User: The target is an adenylate cyclase from Bacillota, possibly just one domain: MSTNLEIEFKNMLDENEYHELLNYFSIHEEQIWTQKNVYFDTLSHDLKRQQAALRVRVKNNTYELTLKTKAEVGLLETNQMITKADYKTFKHDHQLVKGPVYDALVELGIHVDELRVMTDLTTKRAEVPYENGLLVLDKSFYGEVIDFELEYEVKDYHEGLKIFNDLLNKHNIPTRPAENKIKRATAVAKK
The starting design is this minibinder: MTREQKIARLFRRFMRMYASQMRQLERMLSPGGGATPEDLRQWFRLFRKNVRQYFRLFERLLAQ

Here is the predicted structure of the unmutated complex.
Amino acid sequence: MSTNLEIEFKNMLDENEYHELLNYFSIHEEQIWTQKNVYFDTLSHDLKRQQAALRVRVKNNTYELTLKTKAEVGLLETNQMITKADYKTFKHDHQLVKGPVYDALVELGIHVDELRVMTDLTTKRAEVPYENGLLVLDKSFYGEVIDFELEYEVKDYHEGLKIFNDLLNKHNIPTRPAENKIKRATAVAKK
Amino acid sequence: MTREQKIARLFRRFMRMYASQMRQLERMLSPGGGATPEDLRQWFRLFRKNVRQYFRLFERLLAQ
């Protein structure tokens, strides 16, 4: 979908609420896809120390490598498609394929062969067009935790907030603020 | 750093990213590269994403 859906609302769900919404929107299992986010850093947290993050997102047999770095006026994402073989070589042999992410890591002074998996997060996701926005139903797995989340991506803040709250009220879902998924996964991993 | 120095630094990062992406595309299209049409569609999607981010940052620096 278009990149102009830049506003989102989030609410945590319990398991029954998640299944109720799946049924309400007639979402079948084949409409739910799995994505996995695997996060890398050095054991001394060299990326975290520079306010950077490195991940591979695995979805539908595609492997997307993303480096987030601090720039002079915000955050910069460097995105690179890699193969399954590239991913396995990086994960198991600590050798990253050359490309824009590799070059950016070297520019940061990162010893690329010292990068290791630090945590991962698996999400089963369904998307539903709704009232000129996009509803997202997520079931996420990290550590021993399974949680459920509803997101609503919109173009207009005030219209979107009303629609989102009306949907929650319709299904008797209380407001439950959501922290982003990687922060939740990282908190559990530190235990 | 001055605004002009920040712009110059961001432009150099952009040029390095651009060059790296072009080298990746060349490898994908070379004999034995094995790139599928889906691989090429994903490459273009990510290339546009990367370029768009740099343009947003350039615009932000120019607005300061």
């Amino acid at each position: 979908m278009s990149t102009n859906l830049e506003i989102e609302f989030k609410n945590m769900l319990d398991e029954n609420e998640y299944h109720e919404l799946l049924n309400y929107f007639s979402i079948h299992e084949e409409q739910i896809w799995t994505q996995k986010n695997v996060y890398f850093d050095t054991l001394s947290h060299d990326l975290k120390r520079q306010q950077a993050a490195l991940r591979v997102r695995v979805k539908n047999n595609t492997y997307e490598l993303t480096l987030k770095t601090k720039a002079e006026v915000g955050l910069l994402e460097t995105n690179q498609m890699i193969t399954k073989a590239d991913y396995k070589t990086f994960k198991h042999d600590h050798q990253l394929v050359k490309g824009p992410v590799y070059d950016a890591l070297v520019e940061l002074g990162i010893h690329v062969d010292e990068l290791r998996v630090m945590t991962d997060l698996t999400t089963k996701r369904a998307e539903v067009p709704y009232e000129n926005g996009l509803l997202v139903l997520d079931k996420s797995f990290y550590g021993e935790v399974i949680d459920f989340e509803l997101e609503y991506e919109v173009k207009d803040y005030h219209e979107g907030l009303k629609i989102f709250n009306d949907l929650l009220n319709k299904h008797n879902i209380p407001t439950r603020p959501a922290e982003n998924k990687i922060k939740r996964a990282t908190a559990v991993a530190k235990k | 750093m001055t605004r002009e120095q920040k712009i110059a630094r961001l432009f150099r990062r952009f040029m390095r990213m651009y060059a790296s992406q072009m080298r990746q595309l060349e490898r994908m299209l070379s004999p034995g590269g094995g790139a599928t049409p889906e691989d090429l569609r994903q490459w273009f999607r990510l290339f546009r994403k990367n370029v768009r981010q740099y343009f947003r940052l350039f615009e932000r620096l120019l607005a300061q």
How does it sit?

Model: The binder's second helix lies along the target's strands, from Glu64 and Leu76 through Met81, and reaches loop residue Val73. Its first helix meets target Glu72 and a helix bearing Pro100, Asp103 and Glu107. All structures and binding effects here are computed estimates, untested by experiment.

User: What is the expected binding outcome of the first step, Q42H with L46V?

Model: Probably improved binding, so both mutations carry forward. Gln42 rested on target Met81; His42 also touches Thr62 and hydrogen-bonds to Glu64. The smaller Val46 stays against target Glu64, Asn79 and Gln80 but loses Met81. Histidine's added contacts may explain the gain, though neither mutation is isolated.

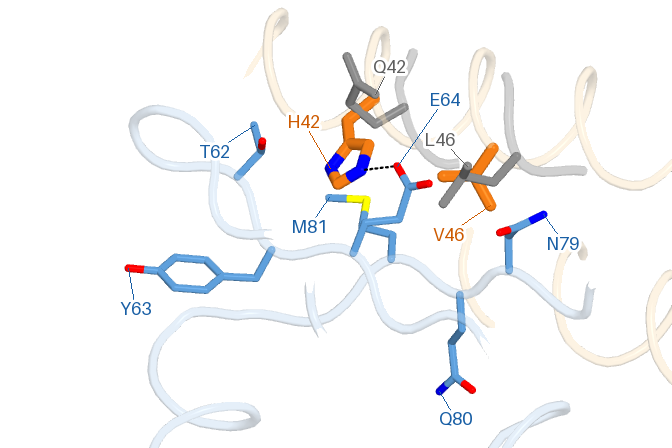
Q42H and L46V near target Thr62, Glu64, Asn79 and Met81, with old side chains gray, new ones orange and target residues blue. Only one of the repeated predictions is pictured each time, with dashes for its possible hydrogen bonds; the description keeps to bonds found in a majority of the models.

User: Does adding V46I and K49D reduce affinity for the target?

Model: Yes, sharply in the prediction, which finds no reliable bound arrangement. Lys49 formed a salt bridge with target Glu64, so aspartate there probably turns attraction into repulsion. Isoleucine's effect at the neighboring helical turn cannot be separated out.

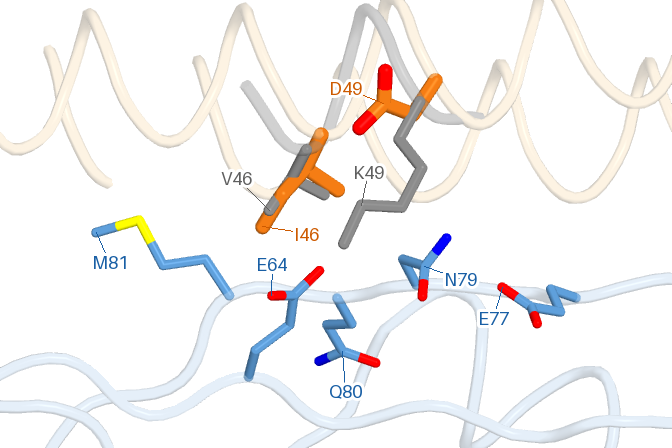
V46I and K49D near target Glu64, Glu77 and Asn79.

User: Briefly: R13P, R16Y and L57T, and binding?

Model: They severely impair predicted binding, leaving the binder's placement uncertain. Arg13 paired with target Glu107, Arg16 grazed Asp103, and Leu57 covered Val73 and Leu76. Proline may disrupt the first helix, while threonine offers less hydrophobic surface than leucine.

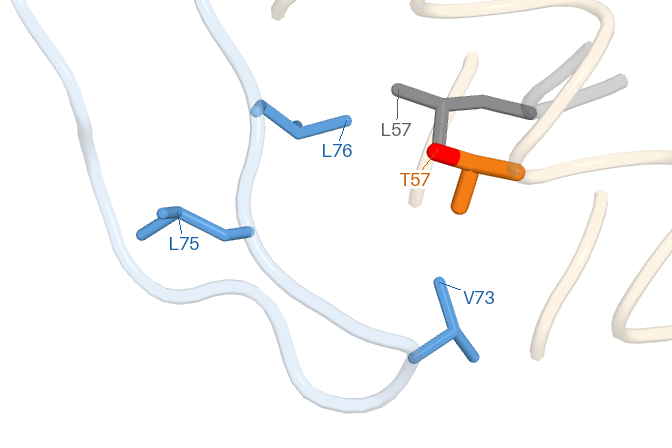
L57T beside target Val73, Leu75 and Leu76.

User: What should I expect from R9Q with H42F?

Model: Probably unchanged binding, so neither is kept. Gln9 gives up arginine's salt bridge to target Glu72. Phe42 loses the hydrogen bond to Glu64 but lies against target Thr62, Tyr63, Glu64 and Met81. The extra packing may offset the lost polar contacts.

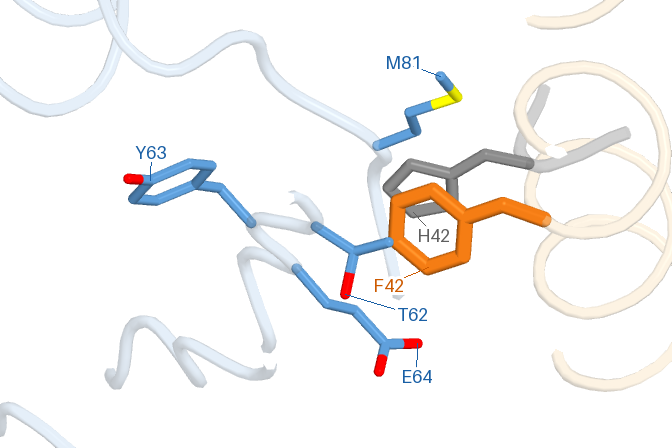
H42F against target Thr62, Tyr63, Glu64 and Met81.

User: Do R13I, K49P and L61I weaken binding?

Model: Yes, a large loss is predicted, with no dependable binding mode. The binder gives up the charges that paired Arg13 with target Glu107 and Lys49 with Glu64, and proline probably distorts the second helix. Leu61, which touched target Val73, changes more conservatively.

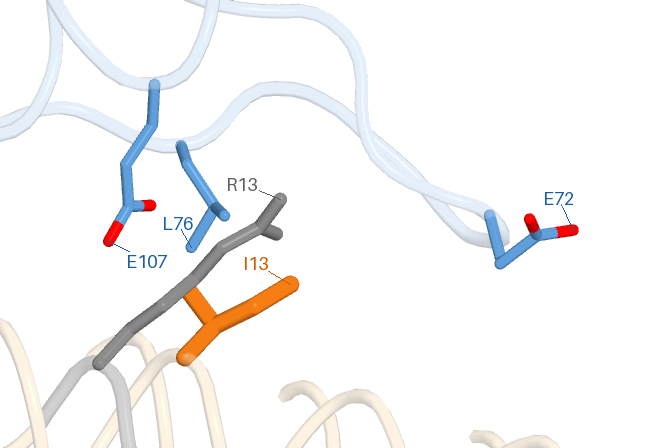
R13I near target Glu72, Leu76 and Glu107.

User: In short, D39E plus H42A?

Model: No appreciable effect on predicted binding, and the best design so far stands. Glu39 loses aspartate's contact with target Met81, while Ala42 keeps Met81 but loses Thr62 and Glu64. Histidine's hydrogen bond thus looks dispensable, perhaps offset here by a new one from binder Arg56 to the target's Leu75 backbone.

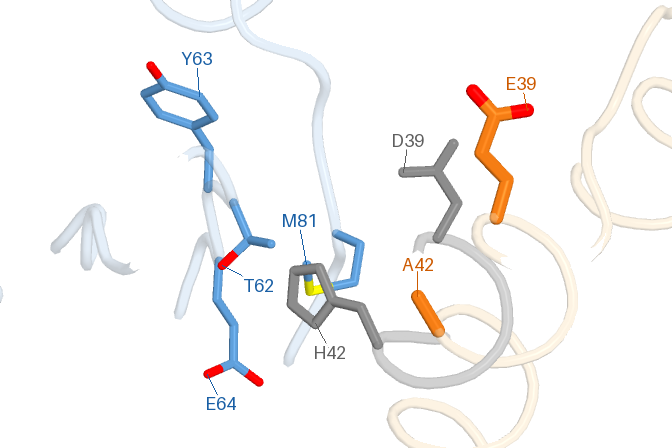
D39E and H42A near target Thr62, Glu64 and Met81.

User: What is the likely result of N50G with R52E?

Model: Probably much weaker binding; the complex no longer models convincingly. Asn50 hydrogen-bonded to both the backbone and side chain of target Asn79. Glycine has no side chain to do that and tends to loosen helices. Arg52 had no lasting contact, though glutamate could be unwelcome near these acidic strands.

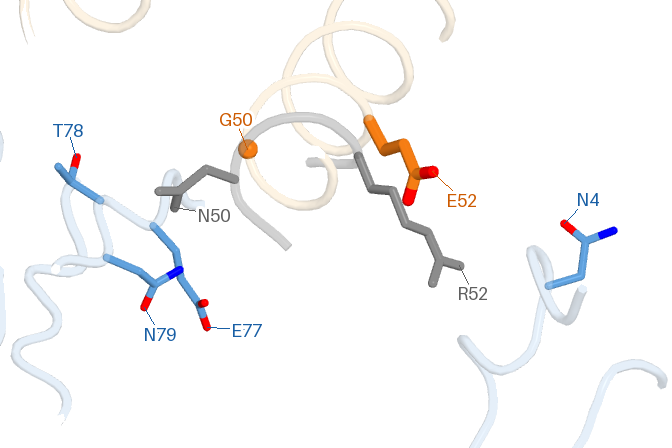
N50G and R52E near target Asn4, Glu77 and Asn79.

User: Does Q53N lower affinity?

Model: No, it is predicted to raise it, and it carries forward. Gln53 simply leaned on target Glu77, whereas Asn53 hydrogen-bonds to its backbone and side chain. Binder Tyr54 also gains a hydrogen bond to target Thr78. The shorter amide apparently fits this strand better.

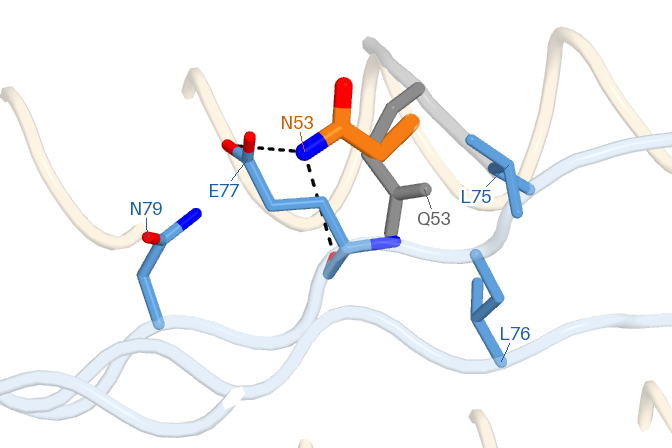
Q53N beside target Leu75, Leu76, Glu77 and Asn79.

User: Briefly: R13Q with N50Q?

Model: They badly impair modeled binding, and no trustworthy placement emerges. Gln13 cannot form arginine's salt bridge with target Glu107. Gln50 retains an amide, but its extra length may spoil the hydrogen bonds to target Asn79. Either could be responsible.

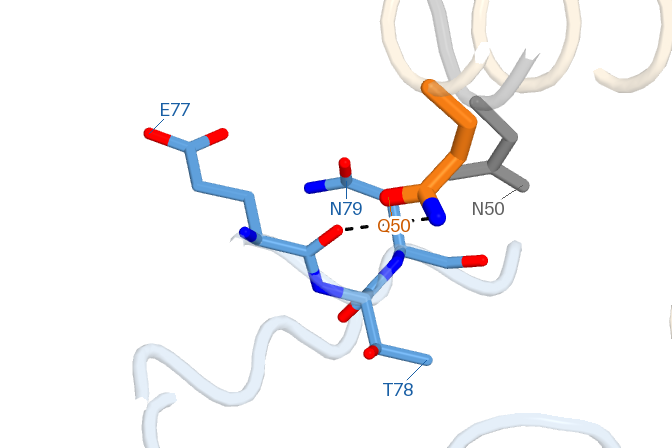
N50Q beside target Glu77, Thr78 and Asn79.

User: What outcome is expected for L57M?

Model: Probably similar binding, so leucine stays. Methionine still covers target Val73 and Leu76, trading Gly74 for Ala71. This patch seems to accept either hydrophobic side chain.

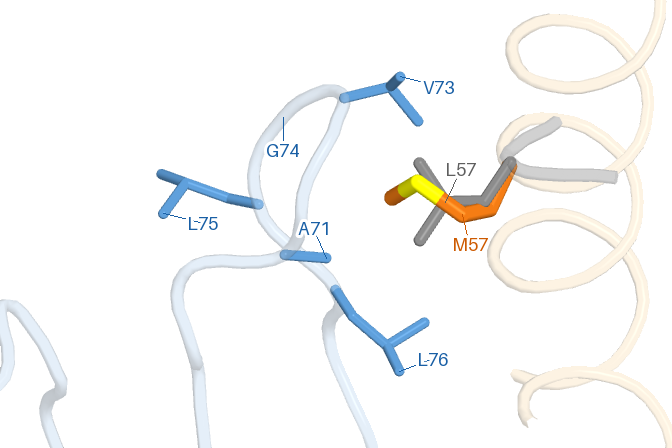
L57M near target Ala71, Val73, Gly74 and Leu76.

User: Do F11Y, H42M and R60A cost affinity?

Model: Yes, predicted affinity drops. Met42 keeps target Met81 but loses the hydrogen bond to Glu64, and Ala60 still touches target Val73 without arginine's bond to its backbone. Binder position 11 makes no regular target contact either way. The losses may add up, but no single mutation can be blamed.

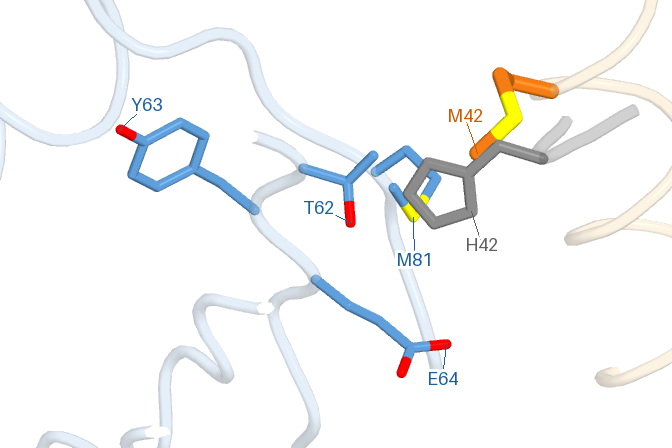
H42M near target Thr62, Glu64 and Met81.

User: R48P and binding?

Model: It greatly impairs predicted binding. Neither arginine nor proline holds a contact with the target here, but binder Tyr54 loses its hydrogen bond to target Thr78. Proline lacks the backbone NH a helix uses, so it probably disturbs the helix presenting the neighboring contacts.

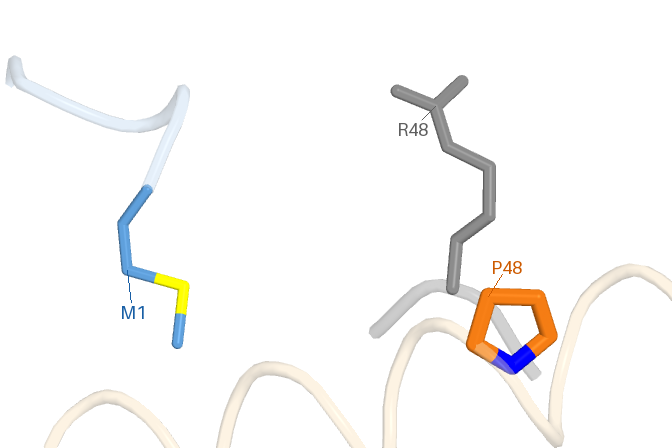
R48P with target Met1.

User: What do you expect from W43F with V46L?

Model: Probably improved binding, and both join the best design so far. Phe43, like tryptophan, only brushes target Met81. Leu46, the starting residue, adds Gln80 and Met81 to valine's contacts with target Glu64 and Asn79. That fuller packing may outweigh the loss of binder Lys49's salt bridge to Glu64, although Phe43 could contribute too.

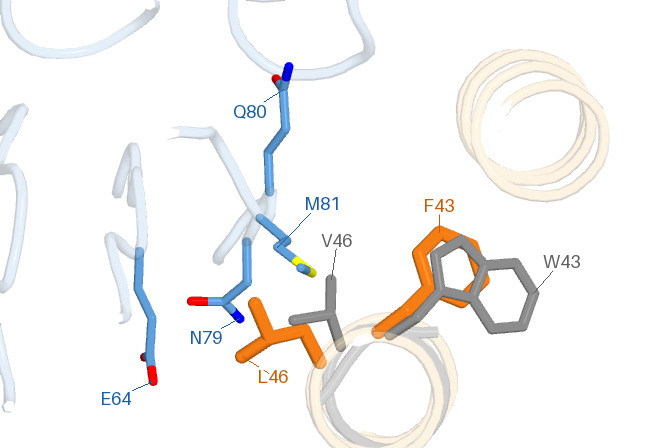
W43F and V46L near target Glu64, Asn79, Gln80 and Met81.

User: Do S20I and D39V reduce affinity?

Model: No, predicted affinity stays about level, and neither is retained. Ile20 extends serine's contact with target Pro100 to Gly99 and Asp103, while Val39 touches Met81 as aspartate did. Binder Gln24 loses its hydrogen bond to the Met81 backbone, possibly canceling any gain.

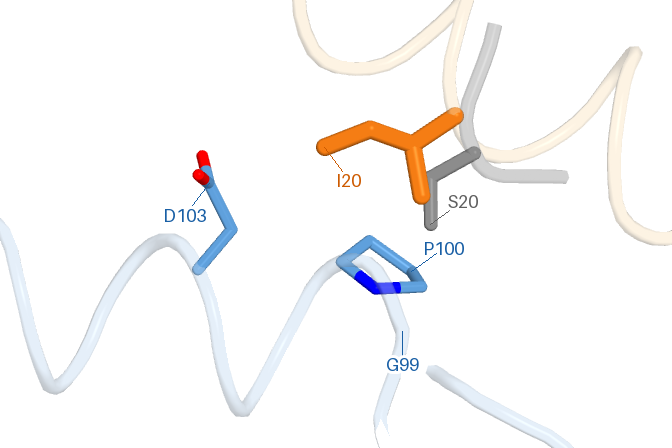
S20I against target Gly99, Pro100 and Asp103.

User: Briefly: R9L, S20D and R60M?

Model: They improve predicted binding and are all kept. Leu9 loses the salt bridge to target Glu72, but binder Arg13 picks it up. Asp20 adds target Gly99 to serine's Pro100 contact, despite lying near the like-charged Asp103. Met60 stays on target Val73 without arginine's hydrogen bond. These mixed changes do not clearly explain the gain.

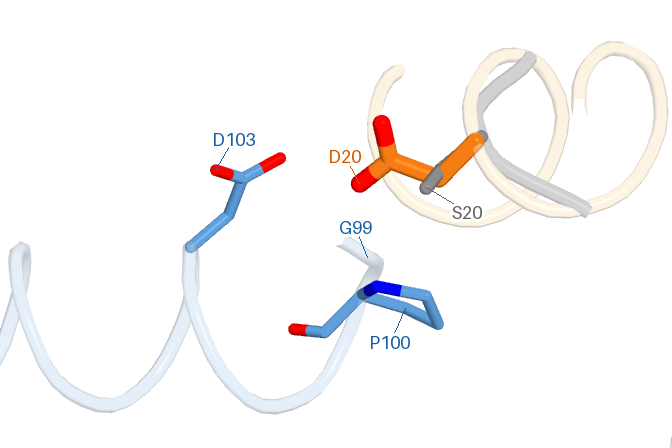
S20D near target Gly99, Pro100 and Asp103.

User: What is the expected outcome of K6R, Q24F and H42M?

Model: Probably far weaker binding, with the binder shifting position. Arg6 turns lysine's contact with target Glu72 into a salt bridge, but binder Arg13 loses its own. Phe24 trades the hydrogen bond to the target's Met81 backbone for packing on Met81 and Ile82. Met42 adds target Tyr63 but loses the bond to Glu64. The new contacts apparently fail to compensate for the shift.

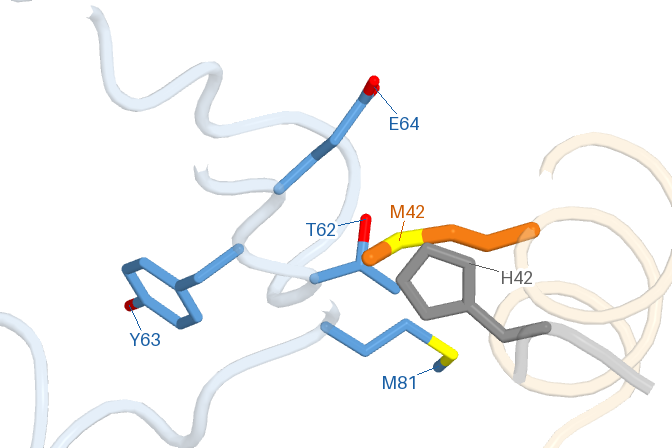
H42M against target Thr62, Tyr63, Glu64 and Met81.

User: Which design is best overall?

Model: The one carrying R9L, S20D, Q42H, W43F, Q53N and R60M, with Leu46 restored: MTREQKIALLFRRFMRMYADQMRQLERMLSPGGGATPEDLRHFFRLFRKNVRNYFRLFEMLLAQ
It is predicted to bind far better than the starting design, with a confidently modeled interface.

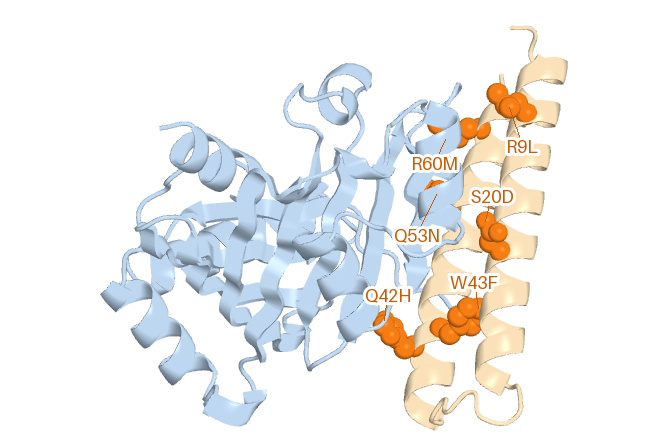
The final complex, with the target pale blue, the binder pale orange and side chains that differ from the start as orange spheres.

User: So what does this target want from a binder?

Model: The predictions favor an intact helix with short amides facing the target's strand: Asn50 at Asn79, and Asn53 at the Leu75 and Glu77 backbone. Asn53 is the only gain traced to one mutation. Hydrophobic side chains flank them, with binder Leu46 against target Asn79 and Met81, and binder Tyr54, Leu57, Met60 and Leu61 over target Leu76 and Val73.

The modeled interface also pairs positive charges with the target's glutamates: Arg13 with Glu72 and Glu107, Arg45 with Glu64, and Lys49 with Glu77. Binder positions 9, 20 and 39 look tolerant. Position 42 accepts histidine, phenylalanine or alanine, though both designs with methionine there fare worse.

The predictions argue most clearly against proline within a helix, even away from the target. They also discourage replacing binder Arg13, Lys49 or Asn50, and possibly Gln24, although those losses all come with other mutations.